Student: The target is peptidyl-prolyl cis-trans isomerase: MQAALQCLLCYPCIFQPLLEQNMSLIIEDVQEGTGKIAEKGKDITVHYTGYLTDGTKFDSSLDRRQPLTITLGVGQVIRGWDEGFGGMKEGGKRKLTIPPEMGYGSRAVGGVIPANSTLIFEVELLRVHD

The starting minibinder is: QLSKKRAYELAKKFSKNNRKAFEDMLDELEDDDPSDEELMEAMRQHMRFFPGTQKKIRKFLAQ

The two are predicted to dock like this:
């Protein structure tokens, strides 16, 4: 449908929670996977690298050469991850841009991550268990 | 037995950034001698922010 100009066909679409729908998490599929789908309640094994918006790398499972296994959608990780991995298939890669409220919030971390930082994670889904 | 003192010792096993973050979490606990339950909950919340720390933290909590 064309811009909000044509709201006669679609109520209510003018200016209401468009910001709400677009503000929080940005999910960019870099590579679509072919295997099992990551779903709430399933254990998944991933690699990740986290950056600040200025390009500073602050954490990476690849640097440790050890993938991370978590249970998705149950609050074991930040909200940006719980929502950002949803629907991913094994072998897939995503770039997640996570606003502070879905990330570390107002917490400054390790002298490297300022309070209220937007986080960028490059993630790869290695395995979905069960 | 859990304590802040033992938790600060655990922090020394983390990388620089993870250590600082973990110590900051411990400093935010106003009680100098929190109950085991309070400390466990703080550490579970910390693992949500820093999932790469969960293996060592879970091992520490299992003692």
């Amino acid at each position: 449908m064309q811009a909000a100009l044509q709201c006669l066909l679609c109520y209510p679409c003018i200016f209401q929670p468009l910001l709400e729908q677009n503000m929080s998490l940005i999910i960019e599929d870099v590579q679509e996977g072919t295997g099992k789908i990551a779903e709430k309640g399933k254990d998944i094994t991933v690699h990740y690298t986290g950056y600040l918006t200025d390009g500073t790398k602050f954490d990476s499972s690849l640097d440790r050469r050890q993938p991370l296994t978590i249970t998705l959608g149950v609050g074991q990780v930040i909200r940006g991850w719980d929502e950002g991995f949803g629907g991913m298939k094994e072998g897939g890669k995503r770039k997640l841009t996570i606003p502070p409220e879905m990330g570390y919030g107002s917490r400054a971390v390790g002298g490297v991550i300022p309070a209220n930082s937007t986080l960028i994670f490059e993630v790869e889904l290695l395995r979905v268990h069960d | 037995q859990l304590s802040k003192k033992r938790a600060y010792e655990l922090a020394k096993k983390f990388s620089k950034n993870n250590r600082k973050a973990f110590e900051d979490m411990l400093d935010e606990l106003e009680d100098d001698d929190p109950s085991d339950e309070e400390l466990m909950e703080a550490m579970r919340q910390h693992m949500r922010f820093f999932p790469g720390t969960q293996k060592k933290i879970r091992k520490f909590l299992a003692q």

All structures and binding effects here are computed predictions that experiments would have to confirm.

What does Ala21→Glu do in the binder?

Tutor: It is expected to reduce affinity. Neither the start nor this helix 2 variant can be placed reliably on the target, so contacts offer no explanation. The start remains the running best.

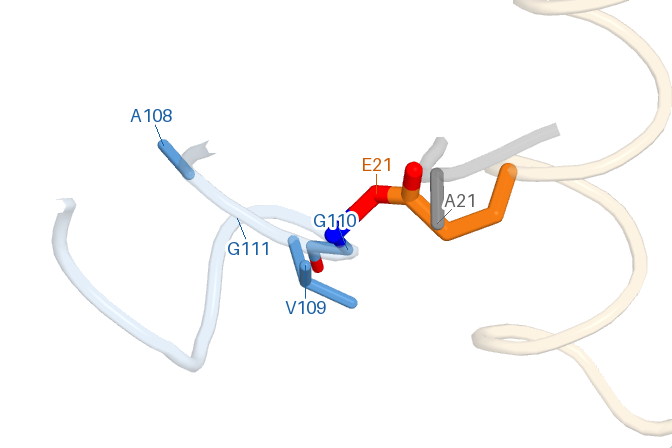
Ala21→Glu is shown with target Ala108 to Gly111, with the old side chain gray, the new one orange and target residues blue. Only one of the repeated predictions is pictured each time, with dashes for its possible hydrogen bonds; some don't hold up in repeat predictions, and the text doesn't count them.

Student: What about Asn18→His, in the same helix?

Tutor: This is expected to enhance affinity greatly. The binder now has a well-defined placement, with His18 hydrogen-bonding to the target's strand residue Asp59 and resting against it. Histidine's ring may suit this spot by combining a hydrogen-bond donor with a broader surface than asparagine offers. His18 is carried forward.

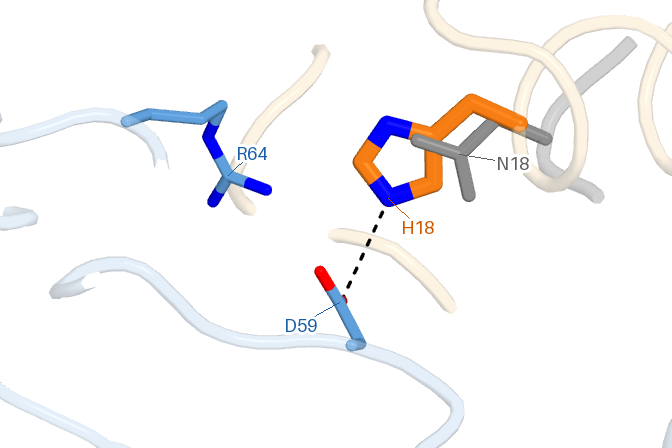
Asn18→His is shown with target Asp59 and Arg64.

Student: How does Phe50→Ile fare?

Tutor: It is predicted to be severely damaging. Phe50, in a binder loop, lies against target Val109 and Ile113; with isoleucine, the binding arrangement becomes uncertain. Both are hydrophobic, so the flat ring's shape probably matters. Phe50 stays.

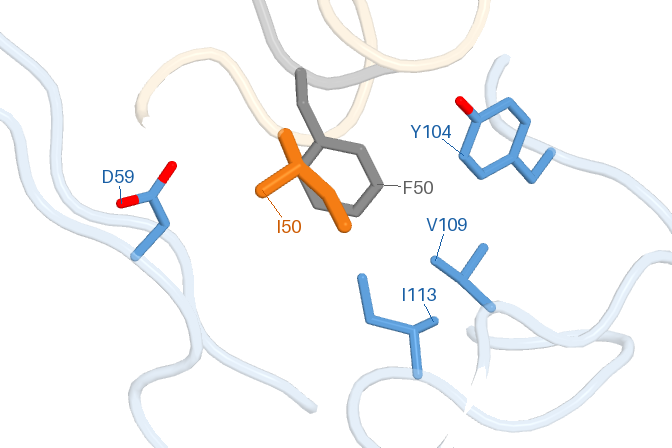
Phe50→Ile appears with target Tyr104, Val109 and Ile113.

Student: And Gly52→Tyr, in helix 4?

Tutor: Affinity is expected to fall sharply, so glycine stays. Gly52 only grazes target Tyr48, Arg64 and Leu68, and the tyrosine variant has no dependable placement. There may be too little room for a ring.

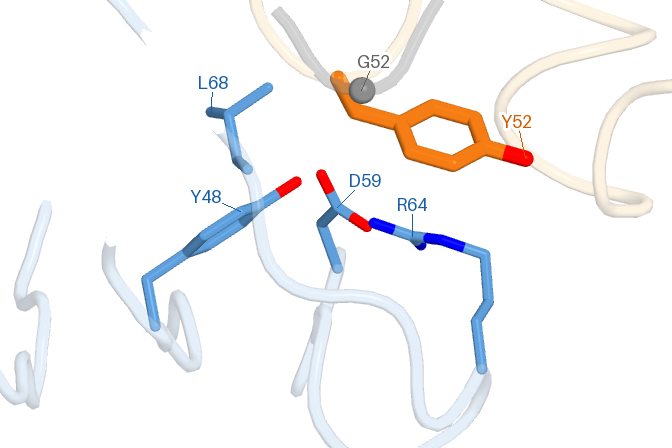
Gly52→Tyr is drawn with target Tyr48, Arg64 and Leu68.

Student: What happens with Phe49→Val?

Tutor: It is predicted to be damaging and is dropped. From helix 3, Phe49 contacts target Ile78, Tyr104 and Val109. Valine keeps the packing and backbone hydrogen bond with Tyr104 but seems too short to reach the others. Binder Arg48 also trades its contact with target Val77 for a hydrogen bond to the backbone of target Gly75.

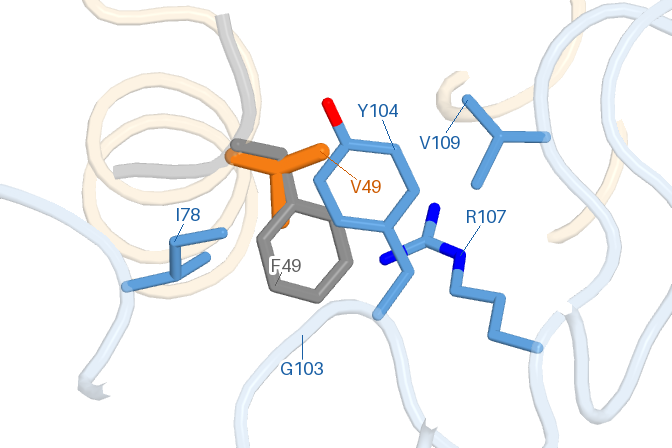
Phe49→Val is shown with target Ile78, Tyr104 and Val109.

Student: What about Gly52→Ile?

Tutor: That is expected to reduce affinity greatly. Glycine's light contacts with target Tyr48, Arg64 and Leu68 again give way to an uncertain complex. Branched and aromatic side chains both fare badly, suggesting a need for little bulk or for glycine's backbone freedom. Gly52 remains.

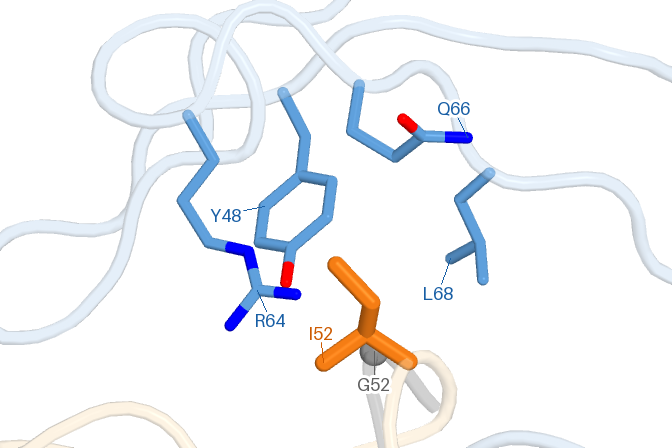
Gly52→Ile appears with target Tyr48, Arg64, Gln66 and Leu68.

Student: How does Ala42→Val compare?

Tutor: It is predicted to be advantageous and joins His18 in the running best. Neither residue at this helix 3 position touches the target consistently, so the effect is presumably indirect. Binder Met25 now meets target Arg107, and binder Gln54 hydrogen-bonds to the backbone of target Thr69, while binder Phe50 loses target Ile113.

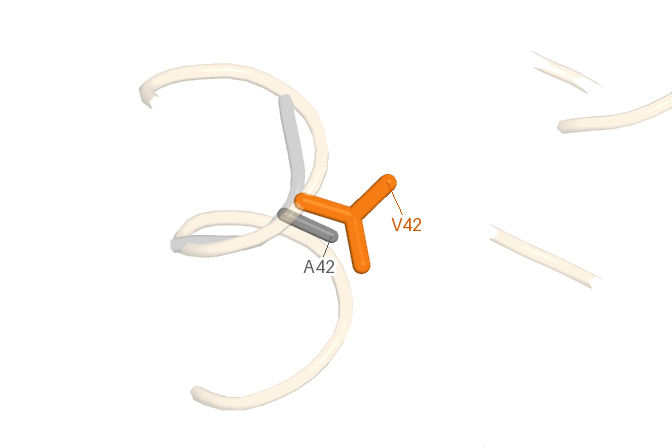
Ala42→Val is shown with no target residue near enough to draw.

Student: And Met47→Leu, also in helix 3?

Tutor: It is predicted to be tolerated, without a clear gain, so Met47 stays. Either side chain merely brushes target Gln76. Binder His18, Gln54 and Lys55 gain packing against target Asp59, Leu68 and Gln66, respectively, while binder Met25 loses target Arg107.

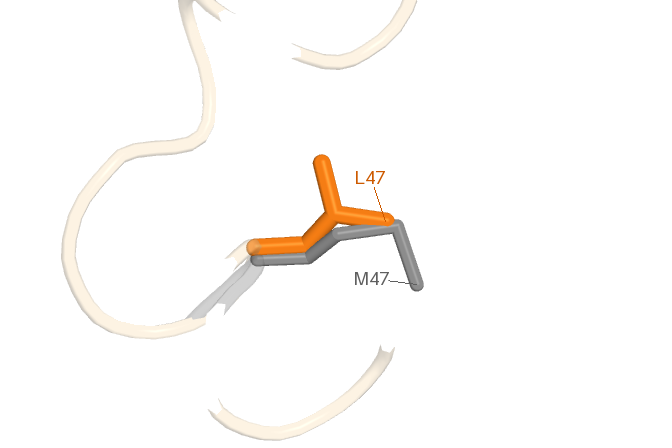
Met47→Leu appears with no target residue within drawing range.

Student: What does Phe50→Tyr do?

Tutor: A large reduction in affinity is expected. In the running best, Phe50 rests against target Tyr104 and Val109, but the variant cannot be positioned reliably. The added hydroxyl may crowd the site or be costly to bury. Phenylalanine is retained.

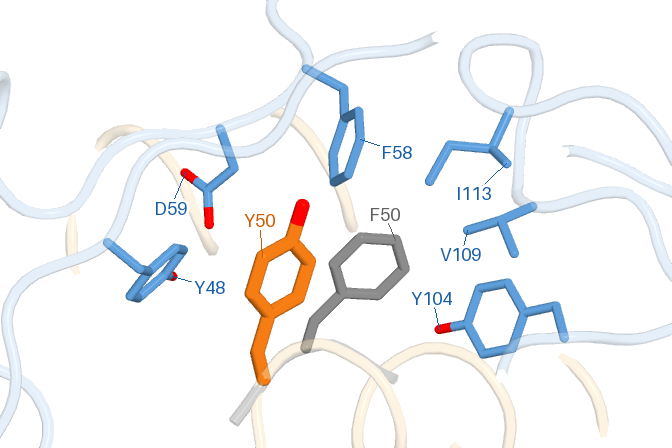
Phe50→Tyr is drawn with target Phe58, Asp59, Tyr104 and Val109.

Student: How about Gln54→Arg, in helix 4?

Tutor: Predicted affinity is about the same, and Gln54 stays. Arginine gives up the hydrogen bond to the backbone of target Thr69 and only skims target Gln76. Binder His18 gains packing against target Asp59, which may compensate.

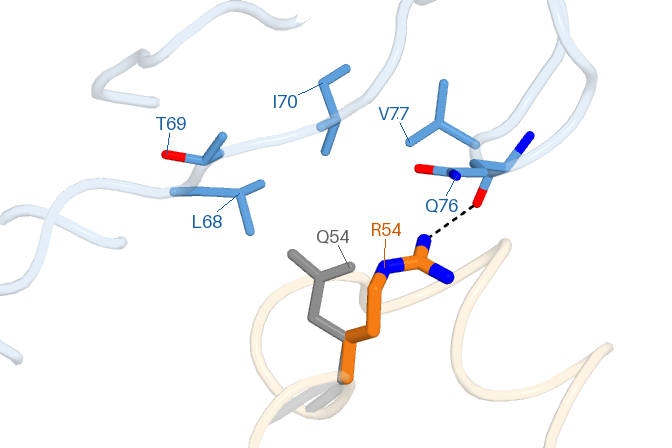
Gln54→Arg is shown with target Leu68, Thr69 and Gln76.

Student: And Phe50→Asn?

Tutor: It is predicted to be highly damaging and is set aside. The ring that meets target Tyr104 and Val109 is gone, and no convincing complex emerges. A small polar amide is probably a poor match for this hydrophobic patch.

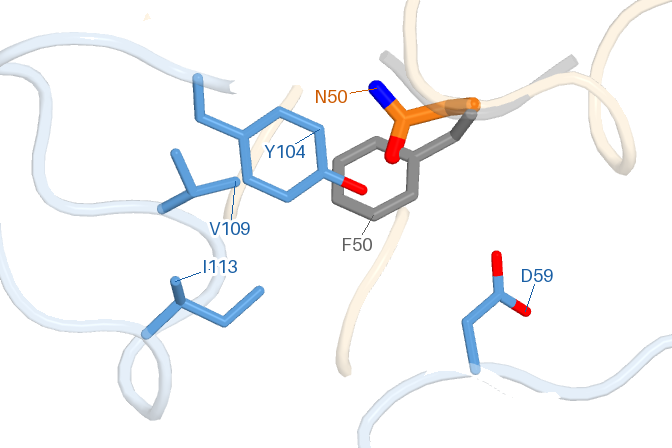
Phe50→Asn is laid onto the earlier design's pose, with target Tyr104, Val109 and Ile113.

Student: What follows from Arg48→Glu, in helix 3?

Tutor: The charge reversal is predicted to be tolerated, though it is not adopted. Arg48 lies along target Gly75, Gln76 and Val77, with a backbone-to-backbone hydrogen bond to target Ile78. Glutamate instead packs against Val77 and Ile78, suggesting that positive charge is unnecessary. Binder His18 and Phe50 gain packing with target Asp59 and Ile113, respectively, while binder Gln54 loses its bond to target Thr69.

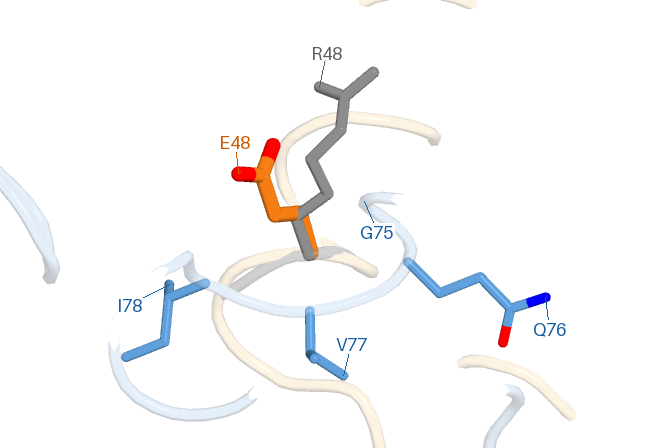
Arg48→Glu appears with target Gly75, Gln76, Val77 and Ile78.

Student: What about Asn17→Val, in helix 2?

Tutor: It is expected to enhance affinity. Asparagine's hydrogen bond to the backbone of target Phe58 is replaced by contact with target Val112, a loop residue that plausibly suits a compact nonpolar partner. Binder His18 and Gln54 also settle against target Asp59 and Leu68, respectively. The running best now carries Val17, His18 and Val42.

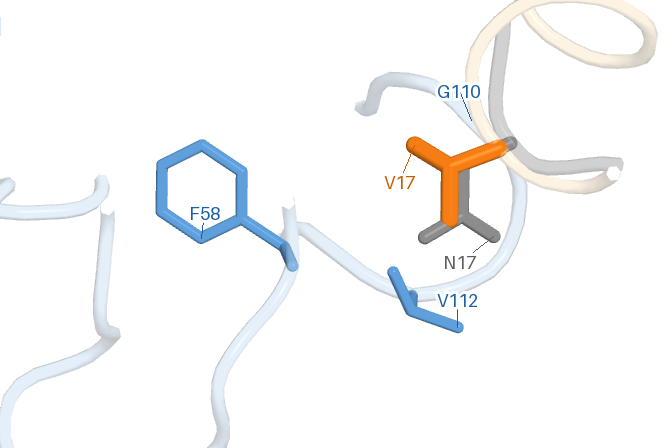
Asn17→Val is drawn with target Phe58, Gly110 and Val112.

Student: And Val17→Tyr?

Tutor: This substitution is predicted to be strongly damaging, so Val17 stays. Tyrosine reaches target Phe58 as well as Val112, but binder His18 and Gln54 lose their packing against target Asp59 and Leu68. The larger ring may nudge the binder out of position.

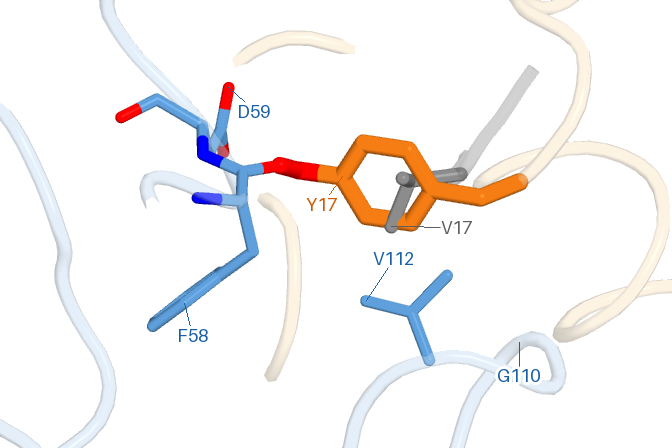
Val17→Tyr is shown with target Phe58, Asp59 and Val112.

Student: How does Phe49→Tyr fare?

Tutor: Little change in affinity is expected, and Phe49 is kept. Tyrosine preserves the contacts with target Ile78, Tyr104 and Val109, including the backbone hydrogen bond to Tyr104, while binder Lys55 gains contact with target Gln66. Unlike position 50, this site apparently accommodates a hydroxyl.

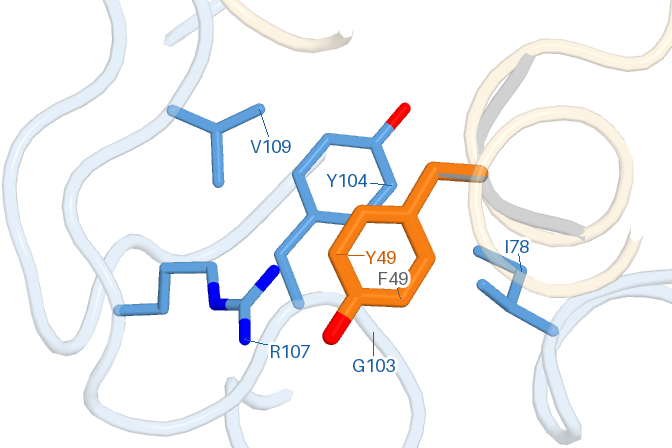
Phe49→Tyr appears with target Ile78, Tyr104 and Val109.

Student: What does Gln45→Glu do?

Tutor: It is predicted to be neutral, leaving the running best unchanged. A negative charge here in helix 3 could attract target Arg107, but glutamate, like glutamine, makes only glancing contact with it.

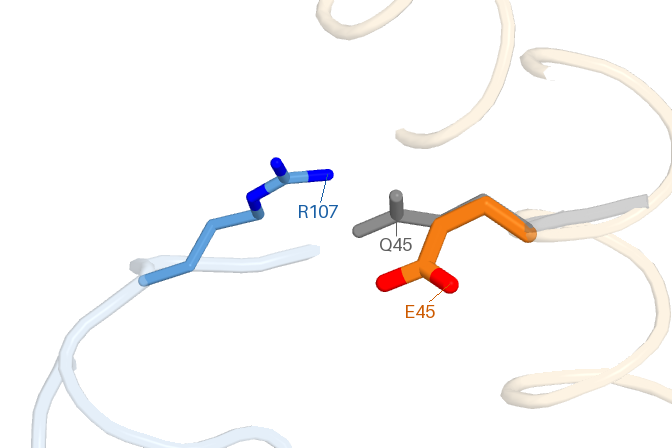
Gln45→Glu is drawn with target Arg107.

Student: And Lys55→Ser, in helix 4?

Tutor: It is predicted to be tolerated, with no advantage, so Lys55 stays. Lysine hardly reaches target Gln66 and serine has no lasting target contact, so there is probably little to lose.

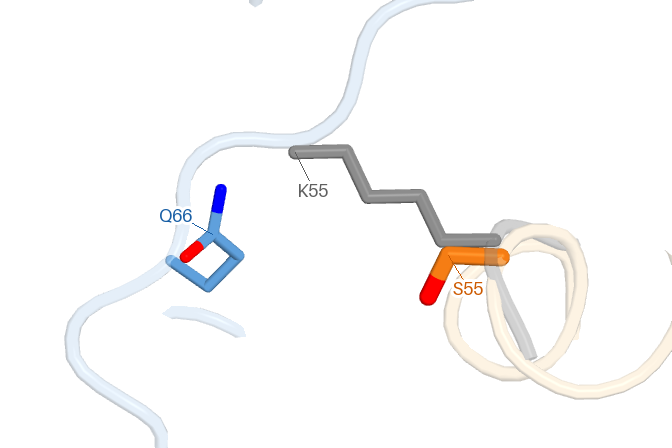
Lys55→Ser is shown with target Gln66.

Student: Which design ranks best overall?

Tutor: The variant combining Asn17→Val, Asn18→His and Ala42→Val, which has a confidently modelled interface and is predicted to bind far better than the start: QLSKKRAYELAKKFSKVHRKAFEDMLDELEDDDPSDEELMEVMRQHMRFFPGTQKKIRKFLAQ

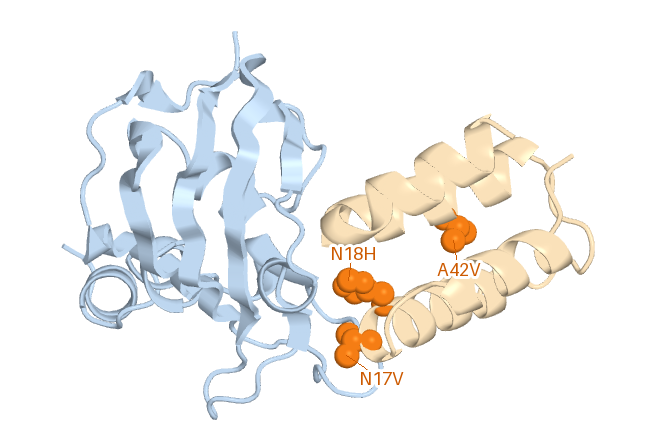
The whole final complex shows the target in pale blue and the binder in pale orange, with side chains that differ from the start as orange spheres.

Student: What does this target want from a binder?

Tutor: The predictions favor an aromatic center against target Tyr104 and Val109: phenylalanine or tyrosine at binder position 49, which also meets target Ile78, and phenylalanine at 50. They also favor histidine at 18 for target Asp59, compact nonpolar valine at 17 for target Val112, glycine at 52, and valine at 42, away from direct contact.

Around that center, binder Arg48 follows the target loop from Gln76 to Ile78, and binder Gln54 meets target Leu68 and Thr69, though each tolerates the replacement tried. The model also places binder Pro51 against target Leu68, Val77 and Trp81, binder Lys20 against target Gly110, and binder Met25 and Glu28 against target Arg107, with Glu28 forming a salt bridge. No variant tests the preferences of Pro51, Lys20, Met25 or Glu28.

The predictions argue against tyrosine at binder position 17, bulky residues at 52, shrinking 49 to valine, and replacing Phe50 with isoleucine, asparagine or even tyrosine.